# Mutating a nanobody against a Pedobacter response regulator

The target is a response regulator from Pedobacter, possibly a single domain of it: MKRIIIVEDDEAISEATTLALEMSGHEVVVTNEVDSLFQLIYKFGPDIILMDYSIGNANGRKLCEEIKLELKYDNIKILLFSAAVSDESEFRNPLFKYFDGFVPKPYDLEDLLSKIDGQYEVN

The starting nanobody, numbered sequentially along its chain like the target, is: QVQLQESGGGLVQAGGSLRLSCAASGRTSSIETVGWFRQAPGKEREFVATVLLVYDVEVYADFVKGRFTLSRDNAKNMVYLQMNSLKPEDTAVYYCGASTRGRISTKPQYYAYWGQGTQVTVSS

Co-folded model of the target and the binder:
């Protein structure tokens, strides 16, 4: 079971993603507000953040960088949750260097769950 | 299956204080988020404050930060909005909304259950 924050402004995407993750036994909280994200990091204690790159005027890259500069948050995996990247070659862009991985939009459910459970390629 | 009732509104002079109450009944254990909104005549329903109950994560609109404070009594299924330093611009009908999903949102459509509202009037 993972504790997951979804940072997403699109209600349909966040609702569908929340349902899928909760059905797989994860605890999920959704926000589209910067202030609540930092409160949730402290109070909810996430294992994983699914971070949209474009959230109105907010920049998910800058938020990810800000979180990663705090040593006490080293154990939080931050996945880029975006239509801006669909494969590894696009993800290697230096703009994404602080993200631990990505989930494309639209996503394959099995791929999403694998990345949440930490079943990245082994060997 | 969730009912909400606001109370505590009234007439107050500018600079005064009021405490609004949101009483929940029915399937109250399913409530995860409670938000306060307000609506002045001829205006859209405006976000005031919200709390994600399990984690006590609170969000306030910029125009009320430092003046309004959320609190609650879980045993009584009550959420309170303490309103201090009230201004004539705070005059509106205040509504509490509830959601059964763990989501923090400033958008009224996120909240599935609503009370009937309580009038707050701030005179200069």
């Amino acid at each position: 079971m993972k504790r997951i924050i979804i940072v997403e402004d699109d209600e349909a995407i966040s609702e569908a993603t929340t349902l899928a993750l909760e059905m797989s036994g994860h605890e999920v909280v959704v926000t589209n507000e910067v202030d609540s994200l930092f409160q949730l990091i402290y109070k909810f204690g996430p294992d994983i953040i699914l971070m949209d790159y474009s959230i109105g005027n907010a920049n998910g890259r800058k938020l990810c960088e800000e979180i990663k500069l705090e040593l006490k948050y080293d154990n939080i995996k931050i996945l880029l949750f975006s239509a801006a990247v669909s494969d590894e070659s696009e993800f290697r862009n230096p703009l994404f260097k602080y993200f631990d991985g990505f989930v494309p939009k639209p996503y394959d459910l099995e791929d999403l769950l694998s990345k949440i459970d930490g079943q990245y390629e082994v060997n | 299956q969730v009912q909400l009732q606001e109370s505590g509104g009234g007439l107050v002079q500018a600079g005064g204080s009021l405490r609004l109450s949101c009483a929940a009944s029915g399937r109250t254990s399913s409530i995860e988020t409670v938000g306060w909104f307000r609506q002045a005549p001829g205006k859209e329903r405006e976000f005031v404050a919200t709390v994600l109950l399990v984690y006590d994560v609170e969000v306030y609109a910029d125009f009320v930060k430092g003046r309004f404070t959320l609190s609650r009594d879980n045993a009584k299924n009550m959420v309170y909005l303490q309103m201090n330093s009230l201004k004539p611009e705070d005059t509106a009908v205040y509504y509490c909304g509830a959601s059964t999903r763990g989501r923090i949102s400033t958008k009224p459509q996120y909240y599935a259950y609503w009370g009937q509202g309580t009038q707050v009037t701030v005179s200069s």

All structures and binding outcomes here are computational estimates, and none has been measured.

1. What happens when the binder's CDR3 has glutamate in place of both Arg101 and Lys107? Predicted binding is reduced, so the starting design remains the template, the best design so far, on which each round builds. Arg101 forms a salt bridge with target Glu15, and Lys107 grazes target Asp9, Glu11 and Asn32. The mutant cannot be placed reliably on the target. Repulsion from this acidic patch is a likely cause, though the mutations cannot be judged separately.

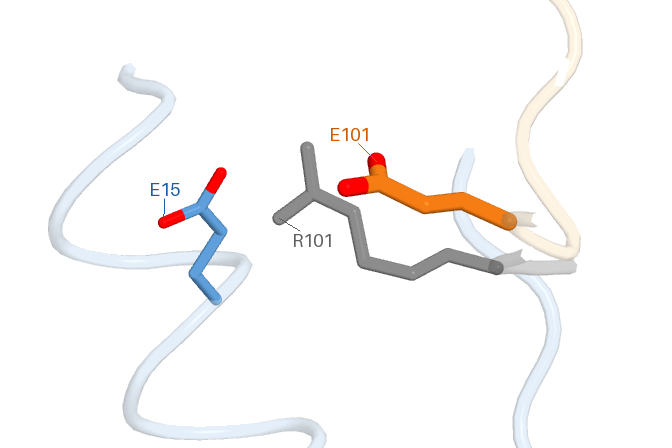
Glutamate in place of Arg101 near target Glu15, with the old side chain gray, the new one orange and the target blue. Throughout, dashed lines are the polar contacts of just the one model drawn; the text follows the consensus of the predictions, so the two can differ.

2. How does the binder fare with glycine in place of Tyr55, in CDR2? Computed binding goes down. The tyrosine hydrogen-bonds to target Arg3 and Glu27 and rests against Lys43 and Phe44. Glycine has no side chain to do this and also loosens the backbone, which may explain why no dependable complex emerges.

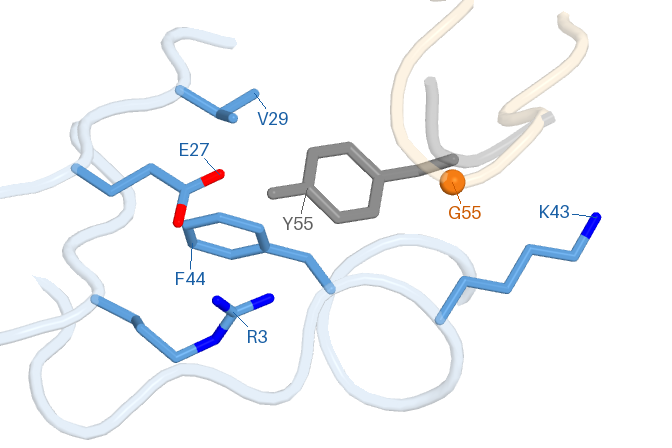
Glycine in place of Tyr55, laid onto the earlier design's pose, with target Arg3, Glu27, Lys43 and Phe44.

3. What does glutamine in place of Glu58 do in CDR2? It is predicted to be neutral and is not kept. Either residue makes a backbone hydrogen bond with target Gln39, so the side chain's charge seems to matter little.

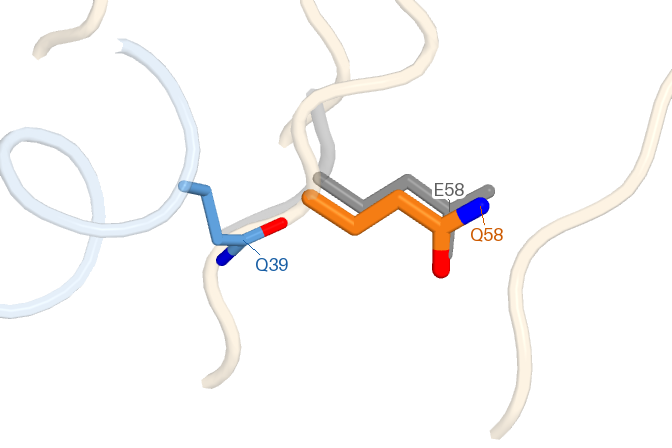
Glutamine in place of Glu58, beside target Gln39.

4. What about tryptophan in place of Tyr55, together with proline in place of Val59? Predicted binding is essentially unchanged, and the template stands. Tryptophan still lies against target Lys43 and Phe44 but lacks the tyrosine's hydrogen bonds, while proline touches target Glu33 as well as Ser36. Elsewhere, binder Ile104 gains contact with target Thr31, but Leu52 leaves target Val29, Val57 leaves target Lys43, and Gly102 loses its backbone bond to target Val30. Gains and losses may cancel.

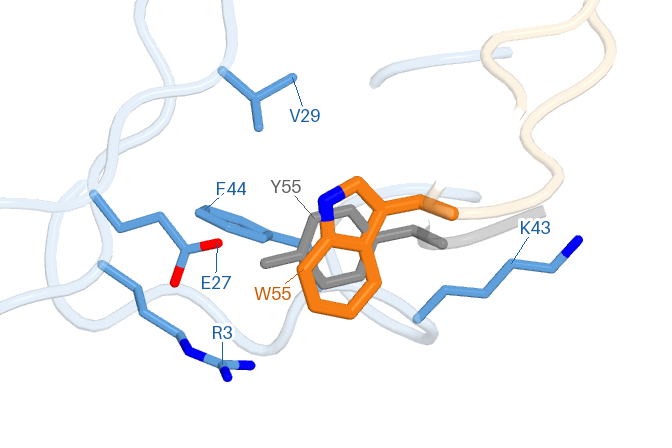
Tryptophan in place of Tyr55, with target Arg3, Glu27, Lys43 and Phe44.

5. How does glutamine in place of Val59 affect the design? Computed binding stays about level, so valine remains. This CDR2 valine sits against target Ser36, whereas glutamine hydrogen-bonds to that residue's backbone and reaches Glu33. The added contacts bring no evident advantage.

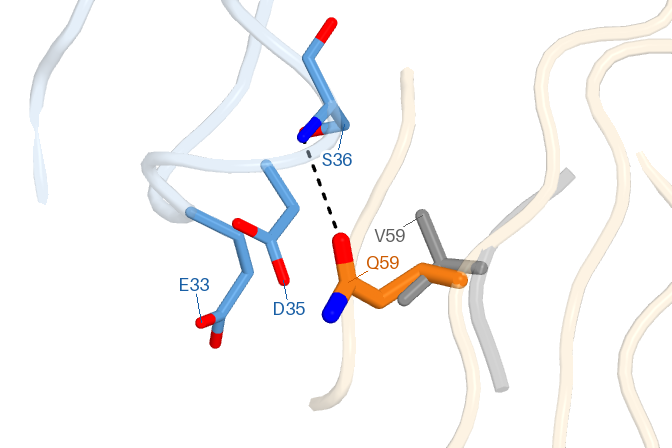
Glutamine in place of Val59, with target Glu33, Asp35 and Ser36.

6. And arginine in place of Val59? This mutation is predicted to be deleterious. Valine's contact with target Ser36 gives way to an uncertain placement of the whole binder, so contacts cannot explain the result. Since glutamine and proline are tolerated, arginine may be too long here, despite the acidic target residues nearby.

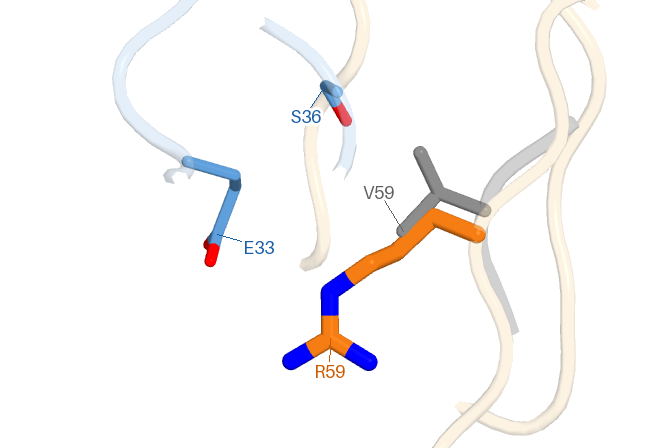
Arginine in place of Val59, with target Glu33 and Ser36.

7. What comes of alanine in place of Gly102, in CDR3? The modelled interface improves, and this design becomes the template. Both residues hydrogen-bond backbone to backbone with target Val30, so that bond does not explain the gain. Alanine may steady the loop, and in later models it also touches target Val29.

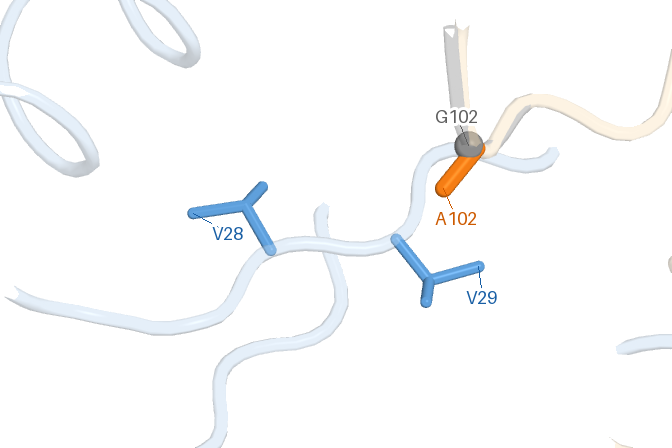
Alanine in place of Gly102, beside target Val28 and Val29.

8. How does the template respond to tyrosine in place of Val57? Computed binding goes down sharply. This CDR2 valine nestles against Ser36, Gln39, Leu40 and Lys43 on a target helix, and with tyrosine the binder finds no convincing position. The site probably fits a compact hydrophobic group and has no room for an aromatic ring.

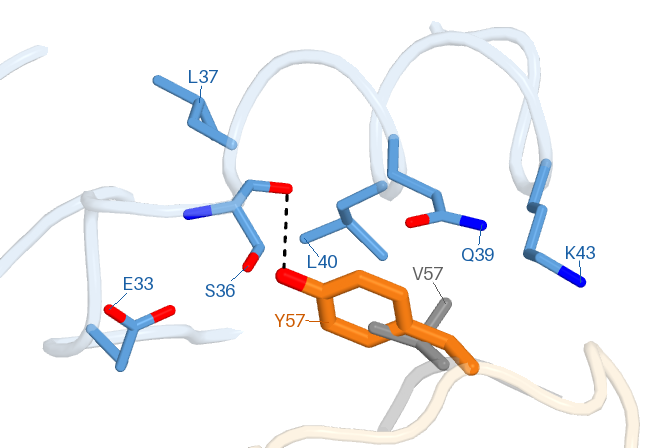
Tyrosine in place of Val57, with target residues including Ser36, Gln39, Leu40 and Lys43.

9. What follows from valine in place of Thr33 in CDR1, plus histidine in place of Tyr110 in CDR3? Predicted binding is improved, and both mutations join the template. Binder position 33 makes no lasting target contact before or after. Histidine lies against target Glu11 as tyrosine does and adds a hydrogen bond to it, while binder Arg101 loses a salt bridge it makes to target Glu22 in the previous template. The new hydrogen bond is a plausible cause, but an indirect effect of Val33 cannot be excluded.

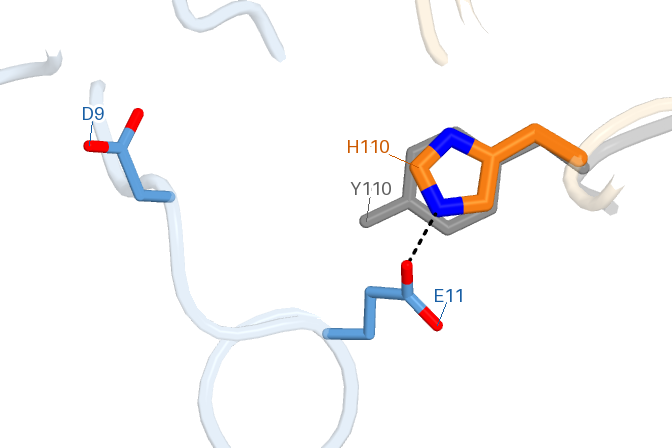
Histidine in place of Tyr110, with target Asp9 and Glu11.

10. What is the effect of threonine in place of Glu58? Predicted binding is about the same, and glutamate stays. The backbone hydrogen bond with target Gln39 persists, and binder Val59 picks up a contact with target Glu33. As in round 3, the side chain appears to contribute little.

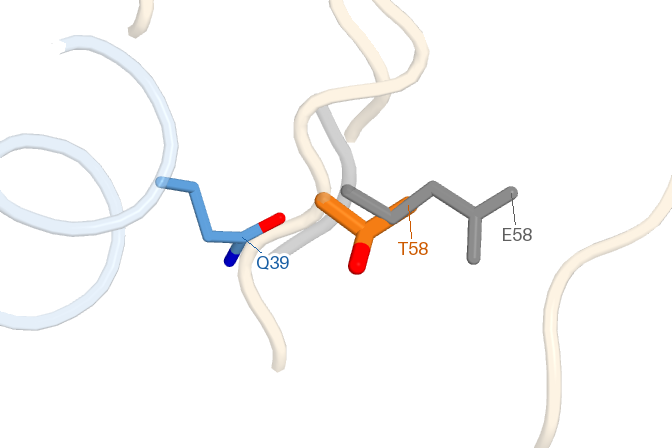
Threonine in place of Glu58, beside target Gln39.

11. What if CDR3 carries glutamate in place of Ala102 and lysine in place of Arg103? The modelled interface deteriorates greatly. Glutamate keeps the backbone bond to target Val30, but gives up alanine's contact with Val29 and brings its negative charge close to target Glu27. Lysine still touches Val30 but lacks arginine's hydrogen bond to target Ser14. Binder Leu52 also leaves Val29, although Thr106 gains a hydrogen bond to target Glu33. Charge repulsion may well contribute, but this round isolates neither mutation.

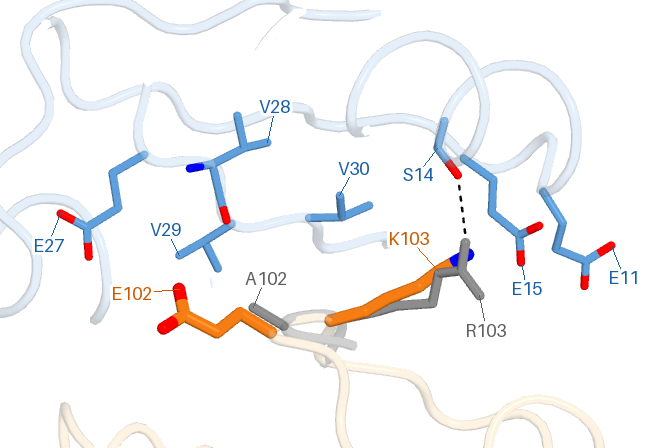
Glutamate in place of Ala102 and lysine in place of Arg103, with target residues including Ser14, Glu27, Val29 and Val30.

12. Where does glutamine in place of Arg101 lead? Computed binding goes down. In this template the arginine only brushes target Glu15 and Thr18, and glutamine only brushes Glu15, so direct contacts explain little. The positive charge probably helps at a distance, by attracting the acidic helix that carries target Glu11, Glu15 and Glu22.

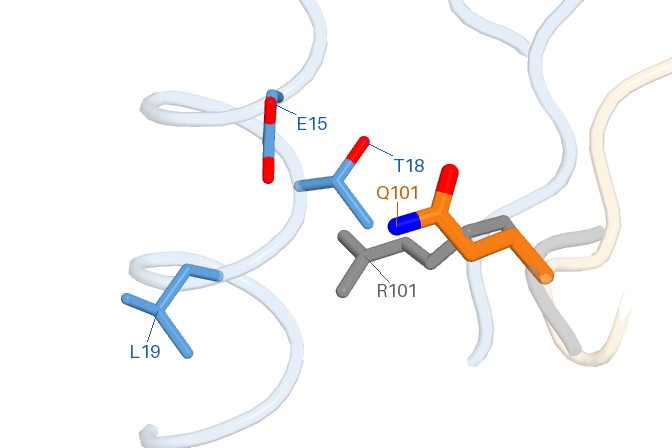
Glutamine in place of Arg101, with target Glu15, Thr18 and Leu19.

13. How does serine in place of both Tyr55 and Arg101 turn out? Predicted binding is greatly reduced, and no trustworthy arrangement of the complex is found. Here Tyr55 hydrogen-bonds to target Glu27 and leans on Lys43 and Phe44, while Arg101 skims target Glu15 and Thr18. Removing the ring is unfavorable in round 2, as is removing the charge in round 12, so the losses may add up.

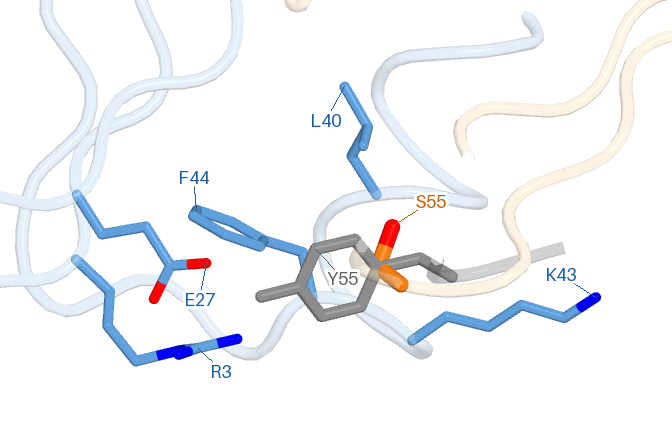
Serine in place of Tyr55, with target residues including Glu27, Lys43 and Phe44.

14. What results from lysine in place of Val54, in CDR2? It is predicted to be beneficial and enters the template. Valine has no consistent target contact, whereas the longer, positively charged lysine forms a salt bridge with Glu27 on a target strand. Neighboring binder Tyr55 also settles against Glu27. Pairing with this acid probably accounts for the gain.

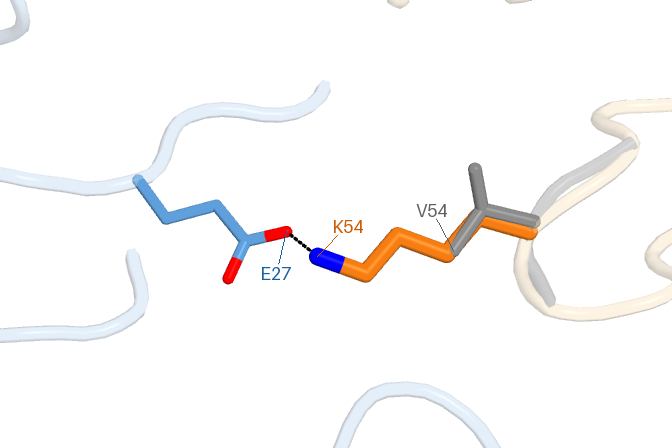
Lysine in place of Val54, beside target Glu27.

15. What happens with tyrosine in place of Ala102? Computed binding falls steeply, so alanine stays. Tyrosine preserves the backbone bond to target Val30 and the contact with Val29, and it also reaches Glu27. However, binder Leu52 loses its contact with Val29, and Tyr55 no longer rests against Glu27. The ring seems to crowd out its neighbors, which fits the similar loss at Leu52 in round 11.

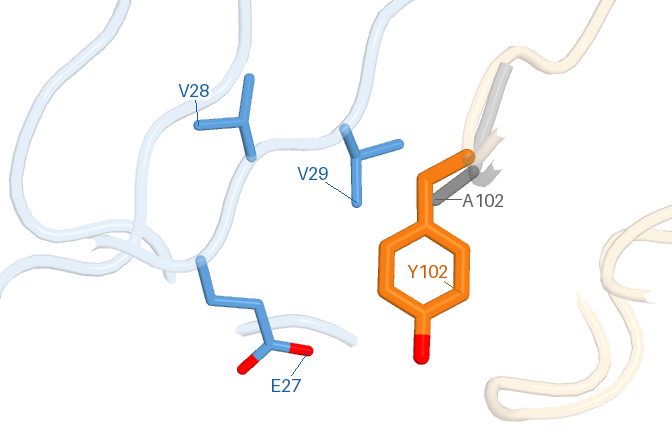
Tyrosine in place of Ala102, with target Glu27, Val28 and Val29.

The best design overall carries Val33, Lys54, Ala102 and His110, from rounds 7, 9 and 14, and its predicted binding is greatly improved over the start.

Its sequence is: QVQLQESGGGLVQAGGSLRLSCAASGRTSSIEVVGWFRQAPGKEREFVATVLLKYDVEVYADFVKGRFTLSRDNAKNMVYLQMNSLKPEDTAVYYCGASTRARISTKPQHYAYWGQGTQVTVSS

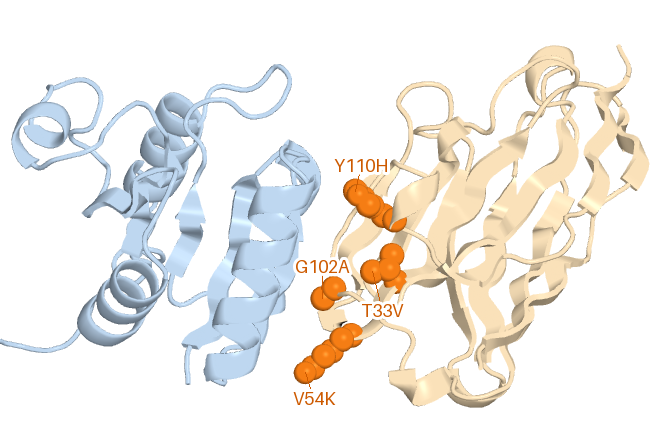
The whole final complex, with the target pale blue, the binder pale orange and the side chains that differ from the start as orange spheres.

What does this target want from a binder? The predictions favor a CDR3 that pairs its backbone with target Val30 through positions 102 and 104. Alanine suits position 102 best among the residues tried, sharing target Val29 with binder Leu52. Hydrophobic Val57 and Ile104 cover the target helix around Ser36 and Leu40, and position 55 appears to need an aromatic ring against target Phe44.

Around this core, the predictions favor positive charges and hydrogen-bond donors facing the target's acids. In the final, confidently modelled interface, binder Lys54 pairs with target Glu27, Arg101 with Glu22, and Lys107, Gln109 and His110 with Glu11, although His110 is tested only together with Val33. Binder positions 58 and 59 accept some substitutions without predicted gain. The models disfavor tyrosine at 57 or 102, arginine at 59, a small residue at 55, loss of the positive charge at 101, and probably an acidic side chain near target Glu27.